Scientist: The target is a leucine-rich repeat-containing N-terminal plant-type domain-containing protein from Peronosporaceae, possibly just one domain of it. The site is mostly loops, and the binder is a nanobody, numbered sequentially.

Target: MVFHIYNSTITEWSGDSNSISAAAHPRLLVTAVAMTHFPSRFPVGLLQPLPASLLSIQFCGTDFTSLPDDLPSCWHPMAVVAFEYGALTEIPASLLSLQVFTLSLKGNRIETIPQLQEMPPDVDVPELSLTENPLRELPDTLGTPTTPIDRLDLQGTNLTALPPWTQTQVRKTNYMRGTPYCATVAPELQPANVQCGPRSVLDLNLDFPLEFIDAIYTIDRD

Starting binder: QVQLVESGGGLVQTGGSLRLSCAASGRTDSLYAMGWFRQAPGKEREFVSSINLDDGYKFYANSVKGRFTISRDNAKNTVYLQMNSLKAEDTAVYYCAATDDRLFGLLSPEIVDYWGQGTQVTVSS

Backbone model:
């Protein structure tokens, strides 16, 4: 079951019995919010215990500029958390403290990500997407020397160089298509875990709320 | 077809430890993830911990993180749940679970393909 909000303005989303809850929505798998304006604050209804069945919370085309610090205390482990095509200028630290298989911040306004240096030692994010952000540099370190990422998706960013941890701590792939790095670094100099070609559909778990929403609704991208 | 057999449950005092085991047999080559759910009387079955079998990523319910450790013995198709610092609220039937569904992993009872029969864990004060 999927909970959908599309093309709306939500002044207030309270934490009462009319919100998403284990009692009202015991079989809910996905919450998807697309093209929705939140003039006041982050929905309070999502800052409470959620249905244990919930695997994914996805925002696409929403106008959040920051997120609450207490998401890790409210949100149980999930398969996908996405805040795509929005107005974020940084990775919210609370998202990096979640247990989530795929974290996507595709299409935001993120130019730097110093928050990766401070990732907790007992948290990892197997798949992180920063695709289509104006990201121009990566920090010199990723958490501790043993903090892993499985797949780091940096396609369509402004990166010209990669720090050493992208080789030693990204275990499978750095996706780099559409970056200045791939345009200027000769293929024979590119590390084995850097992919300048397109990402295979078979490498995607649940990649993008826009593609999911397009399958259900016709939407106008940017 | 996959069969899951749990062992290691029992009675333990608050602050104690137990180690659960789950052995998988049958067509185990297709499994994507294995893990543990639990159900206390009158409550819904809830996620405890899982491990992805291809890459070893581990997930823990917030209520058990830091106290429980999931691990795998690839040679025996067996996963273990080391439960430390046990509390009364950990009292439940613990179910081994597995899925061959790659899309979402083993984080929700709705996507479990195979269940064990369960093993009782009782934490007394």

Where do they meet?

Colleague: Every structure and outcome here is computed, not measured. The binder's CDR2 faces target Gln99 to Phe101, Asp124, Pro126, Asp150 and Lys172. Its CDR3 covers the hydrophobic target residues Leu55, Met78 and Ala79 and reaches Arg27.

Scientist: In the first trial, does p.Tyr57Lys + p.Glu110Ala make the binder stick better?

Colleague: No, predicted binding is worse. Binder Tyr57 starts against target Asp124 and Pro126, while binder Glu110 pairs with target Arg27. Alanine cannot keep that salt bridge, but without a reliable pose, neither mutation can be singled out.

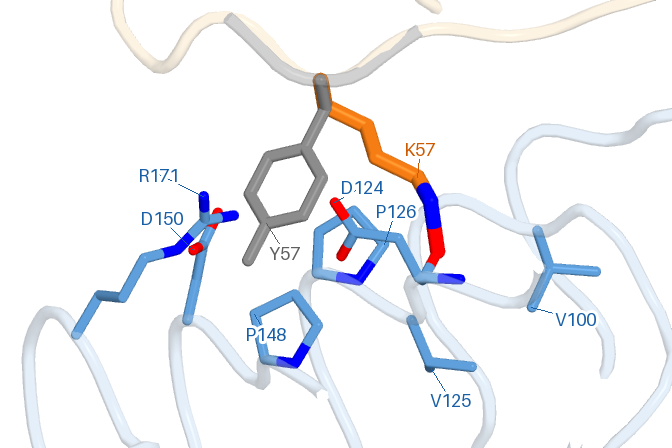
The p.Tyr57Lys site near target Asp124 and Pro126, with the old side chain gray, the new one orange and target residues blue. These views use one predicted model apiece and draw its polar contacts as dashes; a bond that most other predictions lack is treated as absent in the text.

Scientist: Could p.Ser108Leu + p.Glu110Asp boost binding?

Colleague: No, it likely reduces binding, and the model cannot place the variant confidently. Leucine lacks the hydroxyl of binder Ser108, which hydrogen-bonds to the target's Ser53 backbone, and the shorter aspartate may struggle to reach target Arg27.

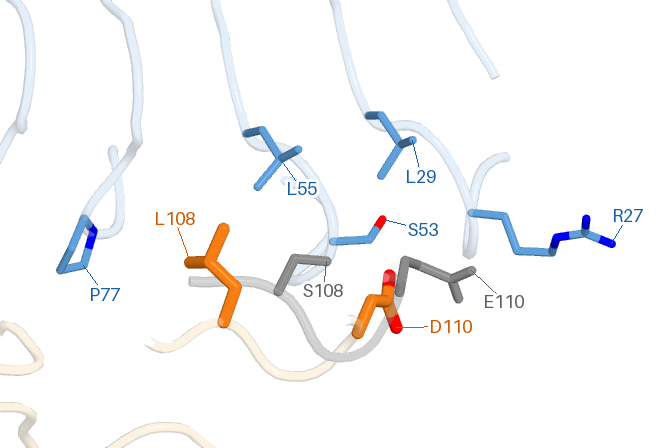
The p.Ser108Leu + p.Glu110Asp sites beside target Arg27, Ser53 and Leu55.

Scientist: Would p.Lys58Leu + p.Phe104Ser + p.Glu110Asp be a gain or a loss?

Colleague: A predicted loss. Binder Lys58 only grazes target Gln99, but binder Phe104 rests on target Leu55. Removing that ring or shortening the acid could hurt, though the new contacts are uncertain.

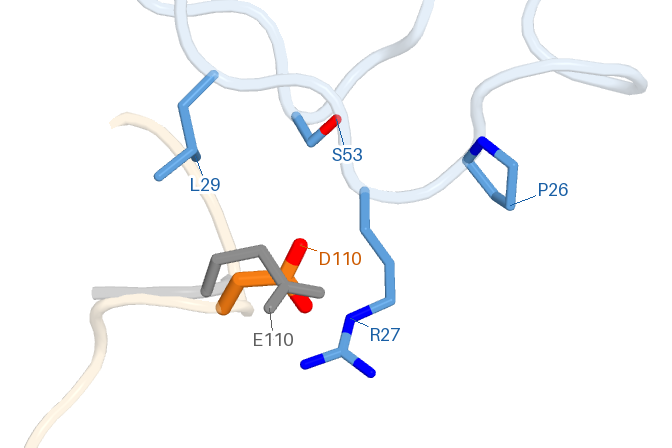
The p.Glu110Asp site near target Arg27 and Leu29, with the variant overlaid on the earlier pose.

Scientist: Predict which way p.Asn52Leu + p.Phe59Val + p.Ser108His shifts affinity.

Colleague: Downward; predicted affinity drops, and no dependable pose emerges. Binder Asn52 hardly reaches the target, whereas Phe59 lies across target Gln99, Val100 and Phe101. Valine probably covers less of that surface, and histidine may not fit in serine's place.

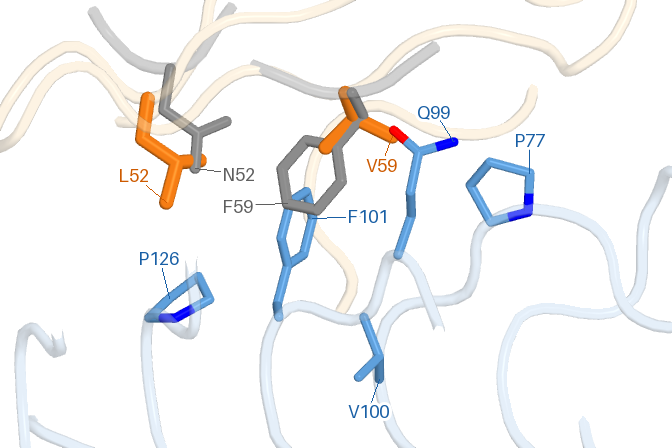
The p.Asn52Leu + p.Phe59Val sites facing target Gln99, Val100 and Phe101.

Scientist: True or false: p.Asn52Val + p.Phe104Ile + p.Ile111Trp strengthens binding.

Colleague: True, modelled binding improves, making this the running best. Binder positions 104 and 111 still meet target Leu55, and position 52 stays marginal. Elsewhere, binder Asp55 and Tyr57 gain hydrogen bonds to target Arg171 and Asp150 respectively, while binder Ser108 loses its own. The binder may settle differently, but no single mutation earns the credit.

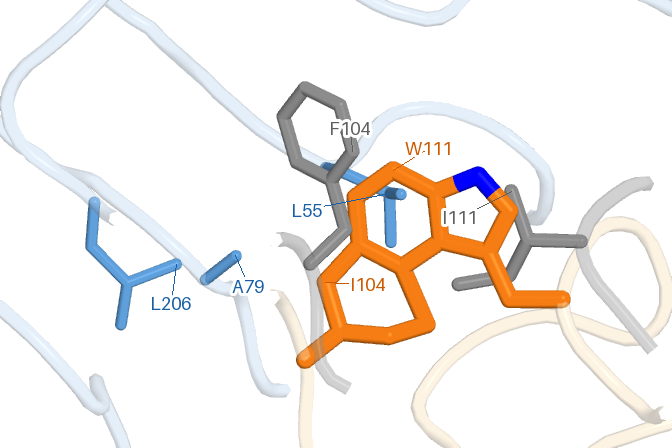
The p.Phe104Ile + p.Ile111Trp sites around target Leu55 and Ala79.

Scientist: Tell me whether p.Leu107Ser + p.Glu110His affects binding.

Colleague: It seems to: predicted binding weakens greatly, with no trustworthy pose. Binder Leu107 sits against target Pro77, Met78 and Ala79, a nonpolar patch that serine probably suits poorly. Histidine also removes the charge paired with target Arg27.

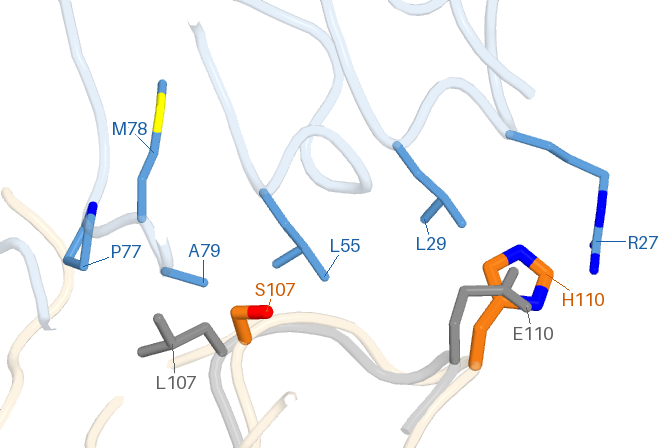
The p.Leu107Ser + p.Glu110His variant overlaid on the earlier pose, near target Arg27, Pro77 and Met78.

Scientist: Does p.Asp55Leu + p.Leu103His make the binder stick better?

Colleague: No, computed binding is far worse, and the placement is unresolved. Binder Asp55 bridges to target Lys172, despite lying near the like-charged target Asp150. Leucine may be too greasy for those surroundings. Binder Leu103 only brushes target Leu206, but its replacement could also contribute.

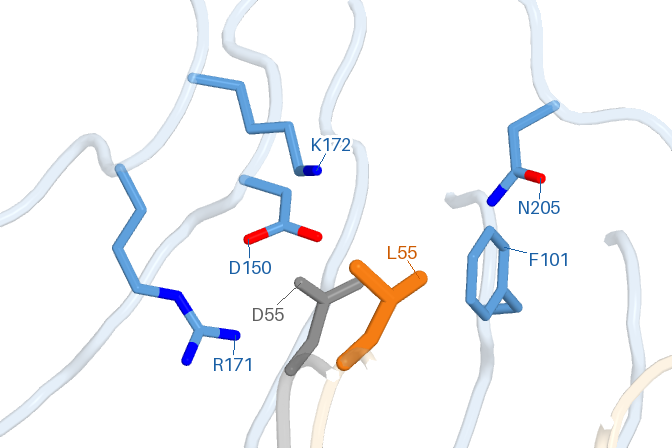
The p.Asp55Leu site among target Asp150, Arg171 and Lys172.

Scientist: Could p.Leu103Gln + p.Glu110Trp + p.Trp111Met boost binding?

Colleague: No, binding is expected to stay level, so the running best stands. Binder position 110 trades its salt bridge for packing against target Leu29 and Leu55. Binder Gln103 adds a backbone hydrogen bond to target Asn205, and Met111 keeps contact with target Leu55. Gains and losses may cancel.

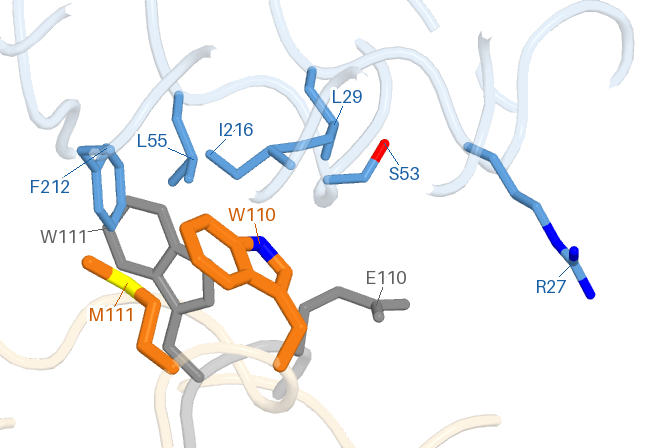
The p.Glu110Trp + p.Trp111Met sites near target Arg27, Leu29 and Leu55.

Scientist: Would p.Tyr32Phe + p.Leu103Ile + p.Leu107Met be a gain or a loss?

Colleague: A loss, by prediction. Binder Phe32 gains packing against target Phe101, but binder Ile103 has no steady partner, and Met107 misses target Ala79, which leucine reaches. The salt bridge to target Arg27 also disappears. Together these losses may outweigh the new packing.

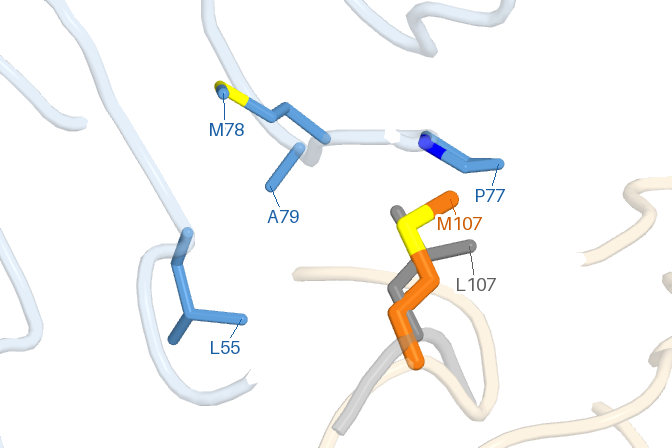
The p.Leu107Met site beside target Pro77, Met78 and Ala79.

Scientist: Which way does p.Ile104Phe shift affinity?

Colleague: Neither way; predicted affinity is about unchanged, and isoleucine stays. The ring meets target Ala79 instead of Leu55, apparently exchanging one hydrophobic contact for another. This suggests that isoleucine contributes little to the earlier gain.

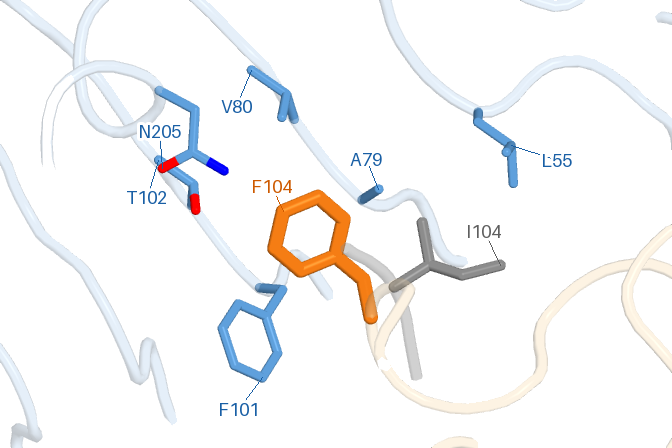
The p.Ile104Phe site near target Leu55, Ala79 and Phe101.

Scientist: True or false: p.Asp55Ser strengthens binding.

Colleague: True, predicted binding improves, and this becomes the running best. Serine keeps the backbone hydrogen bond to target Arg171 while removing a negative charge beside target Asp150. That relief plausibly outweighs losing the salt bridge to target Lys172, and serine, unlike leucine, remains polar. Binder Glu110 also loses its bridge, so that pairing looks dispensable here.

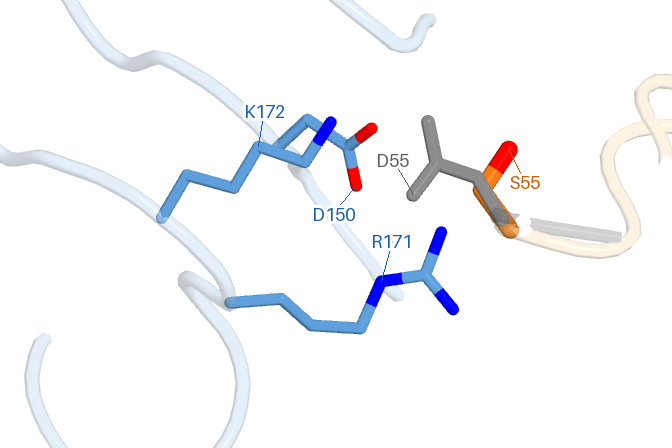
The p.Asp55Ser site among target Asp150, Arg171 and Lys172.

Scientist: Tell me whether p.Asp54Gly + p.Tyr57Trp affects binding.

Colleague: It seems to: modelled binding weakens sharply. Tryptophan keeps much of binder Tyr57's packing but loses its hydrogen bonds to target Asp150 and Arg171. Glycine gives up a faint contact with target Lys172 and may loosen the loop. Either could matter.

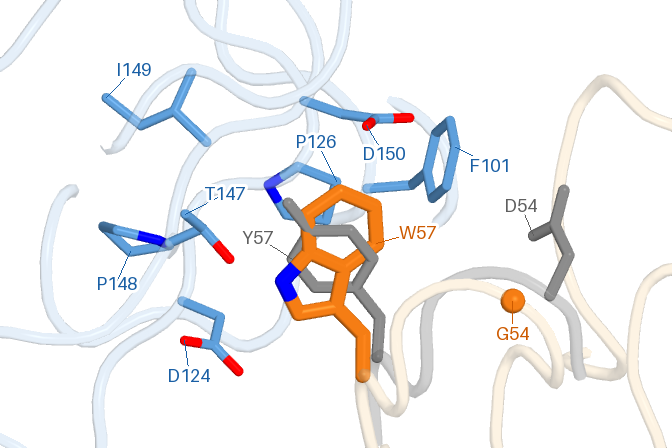
The p.Asp54Gly + p.Tyr57Trp sites near target Asp124, Pro126 and Asp150.

Scientist: Does p.Val52Asn + p.Tyr57Lys + p.Trp111Ile make the binder stick better?

Colleague: Yes, computed binding improves, giving a new running best. Binder Lys57 replaces tyrosine's hydrogen bonds with a salt bridge to target Asp124 and a hydrogen bond to its backbone. The restored binder Asn52 and Ile111 meet target Phe101 and Leu55 respectively. Lysine suits an acidic neighbor, so the first trial's loss may reflect p.Glu110Ala or the different background.

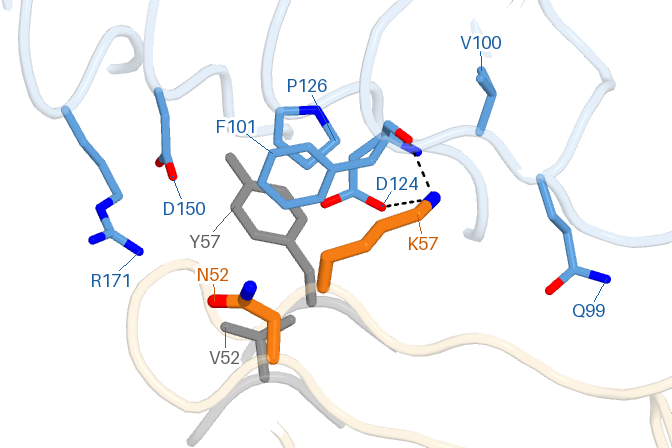
The p.Val52Asn + p.Tyr57Lys sites facing target Phe101, Asp124 and Pro126.

Scientist: Could p.Phe59Asp + p.Leu107Phe + p.Ser108His boost binding?

Colleague: No, a large reduction is predicted, without a settled pose. Aspartate puts a charge where binder Phe59 covers target Pro77 and Gln99 to Phe101. The bulkier residues at binder positions 107 and 108 might also crowd the interface.

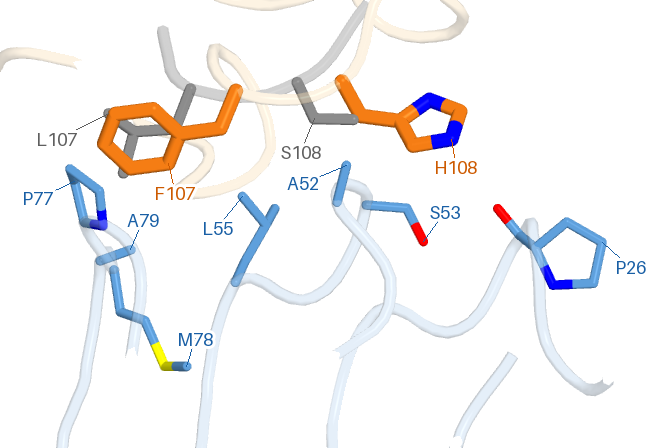
The p.Leu107Phe + p.Ser108His sites near target Ser53, Leu55 and Met78, with the variant overlaid on the earlier pose.

Scientist: Would p.Tyr32Asn + p.Ile104Trp be a gain or a loss?

Colleague: A predicted gain, and both enter the running best. Binder Ile104 has no stable contact by now, whereas tryptophan reaches target Val30, Leu55 and Ser56. Binder position 32 merely loses a glancing contact with target Phe101. The broad ring is the likelier cause, though it isn't tested alone.

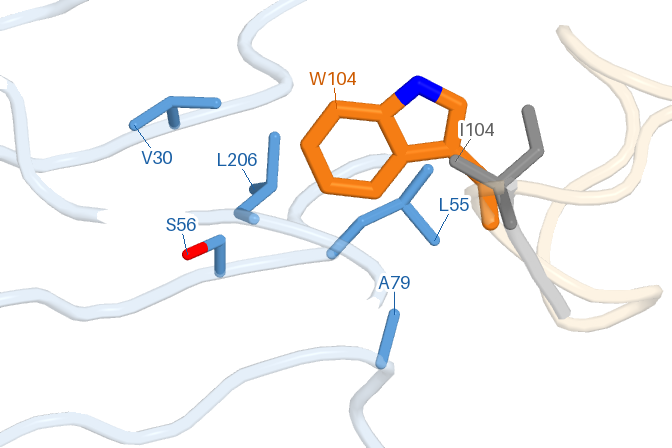
The p.Ile104Trp site beside target Val30, Leu55 and Ser56.

Scientist: Predict which way p.Asp54Trp + p.Leu103Thr + p.Glu110Tyr shifts affinity.

Colleague: Downward; computed affinity drops steeply. Both new aromatics find packing, but binder position 54 loses its salt bridge to target Lys172, position 103 leaves target Asn205, and binder Trp104 slips off target Val30. The added bulk apparently cannot compensate.

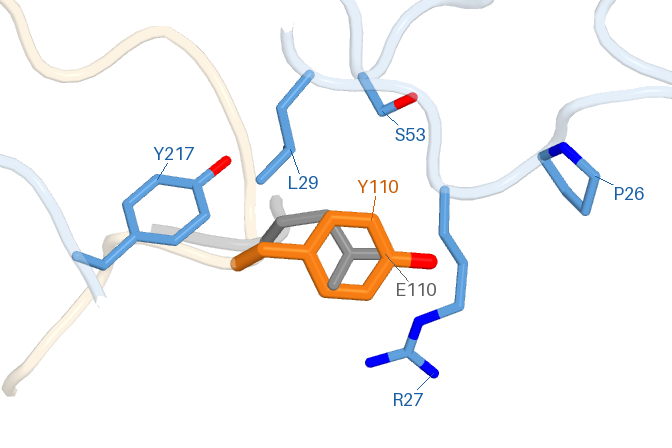
The p.Glu110Tyr site near target Arg27, Leu29 and Ser53.

Scientist: True or false: p.Phe59Trp + p.Leu107Lys + p.Ser108Asp strengthens binding.

Colleague: False; predicted binding gets much weaker, and the new contacts cannot be assigned. Charges replace binder Leu107 and Ser108, which face nonpolar target residues including Met78 and Leu55. Burying those charges is probably costly, and tryptophan may overfill binder position 59.

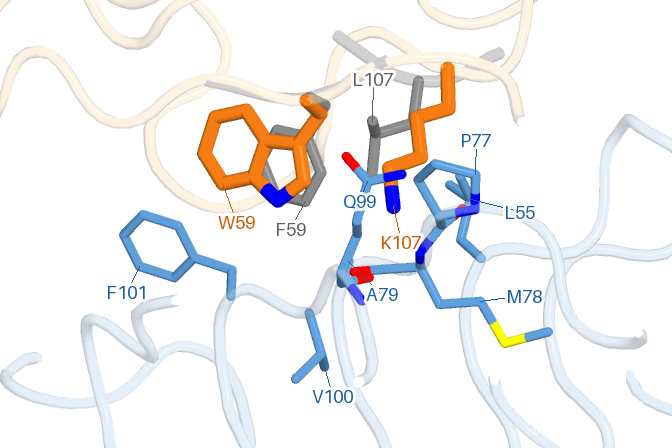
The p.Phe59Trp + p.Leu107Lys sites near target Pro77, Met78 and Phe101, with the variant overlaid on the earlier pose.

Scientist: Which design is best overall?

Colleague: The one carrying p.Tyr32Asn + p.Asp55Ser + p.Tyr57Lys + p.Phe104Trp relative to the start. Its predicted binding is far better, and its interface is modelled confidently.

Final binder: QVQLVESGGGLVQTGGSLRLSCAASGRTDSLNAMGWFRQAPGKEREFVSSINLDSGKKFYANSVKGRFTISRDNAKNTVYLQMNSLKAEDTAVYYCAATDDRLWGLLSPEIVDYWGQGTQVTVSS

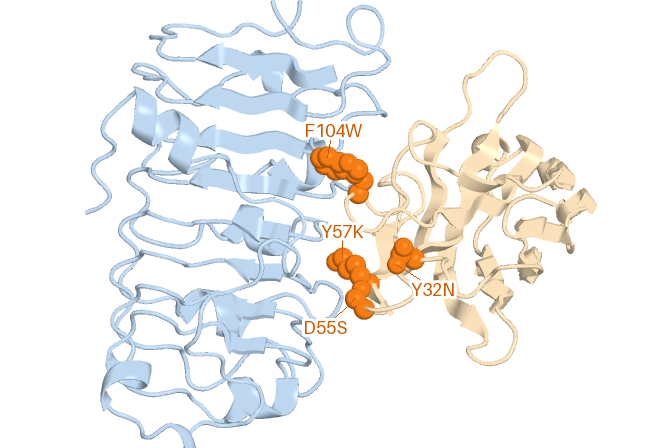
The final complex, with the target pale blue, the binder pale orange and side chains that differ from the start as orange spheres.

Scientist: So what does this target want from a binder?

Colleague: In CDR2, the predictions favor a small, neutral, polar residue at binder position 55, beside target Asp150; serine there is the only improvement isolated to one mutation. The favored design also pairs binder Lys57 with target Asp124 and binder Asp54 with target Lys172. Binder Phe59 covers target Pro77 and Gln99 to Phe101, while framework Tyr60 makes a backbone hydrogen bond to target Gln99.

In CDR3, they favor hydrophobic coverage: binder Trp104 across target Val30, Leu55 and Ser56, binder Leu107 on target Pro77 to Ala79, and binder Ile111 with the small Ser108 against target Leu55.

They argue against charges at binder positions 59, 107 and 108, leucine at 55, and bulk that sacrifices polar contacts at 54 or 57. Those cautions come from combined mutations, so each is an inference.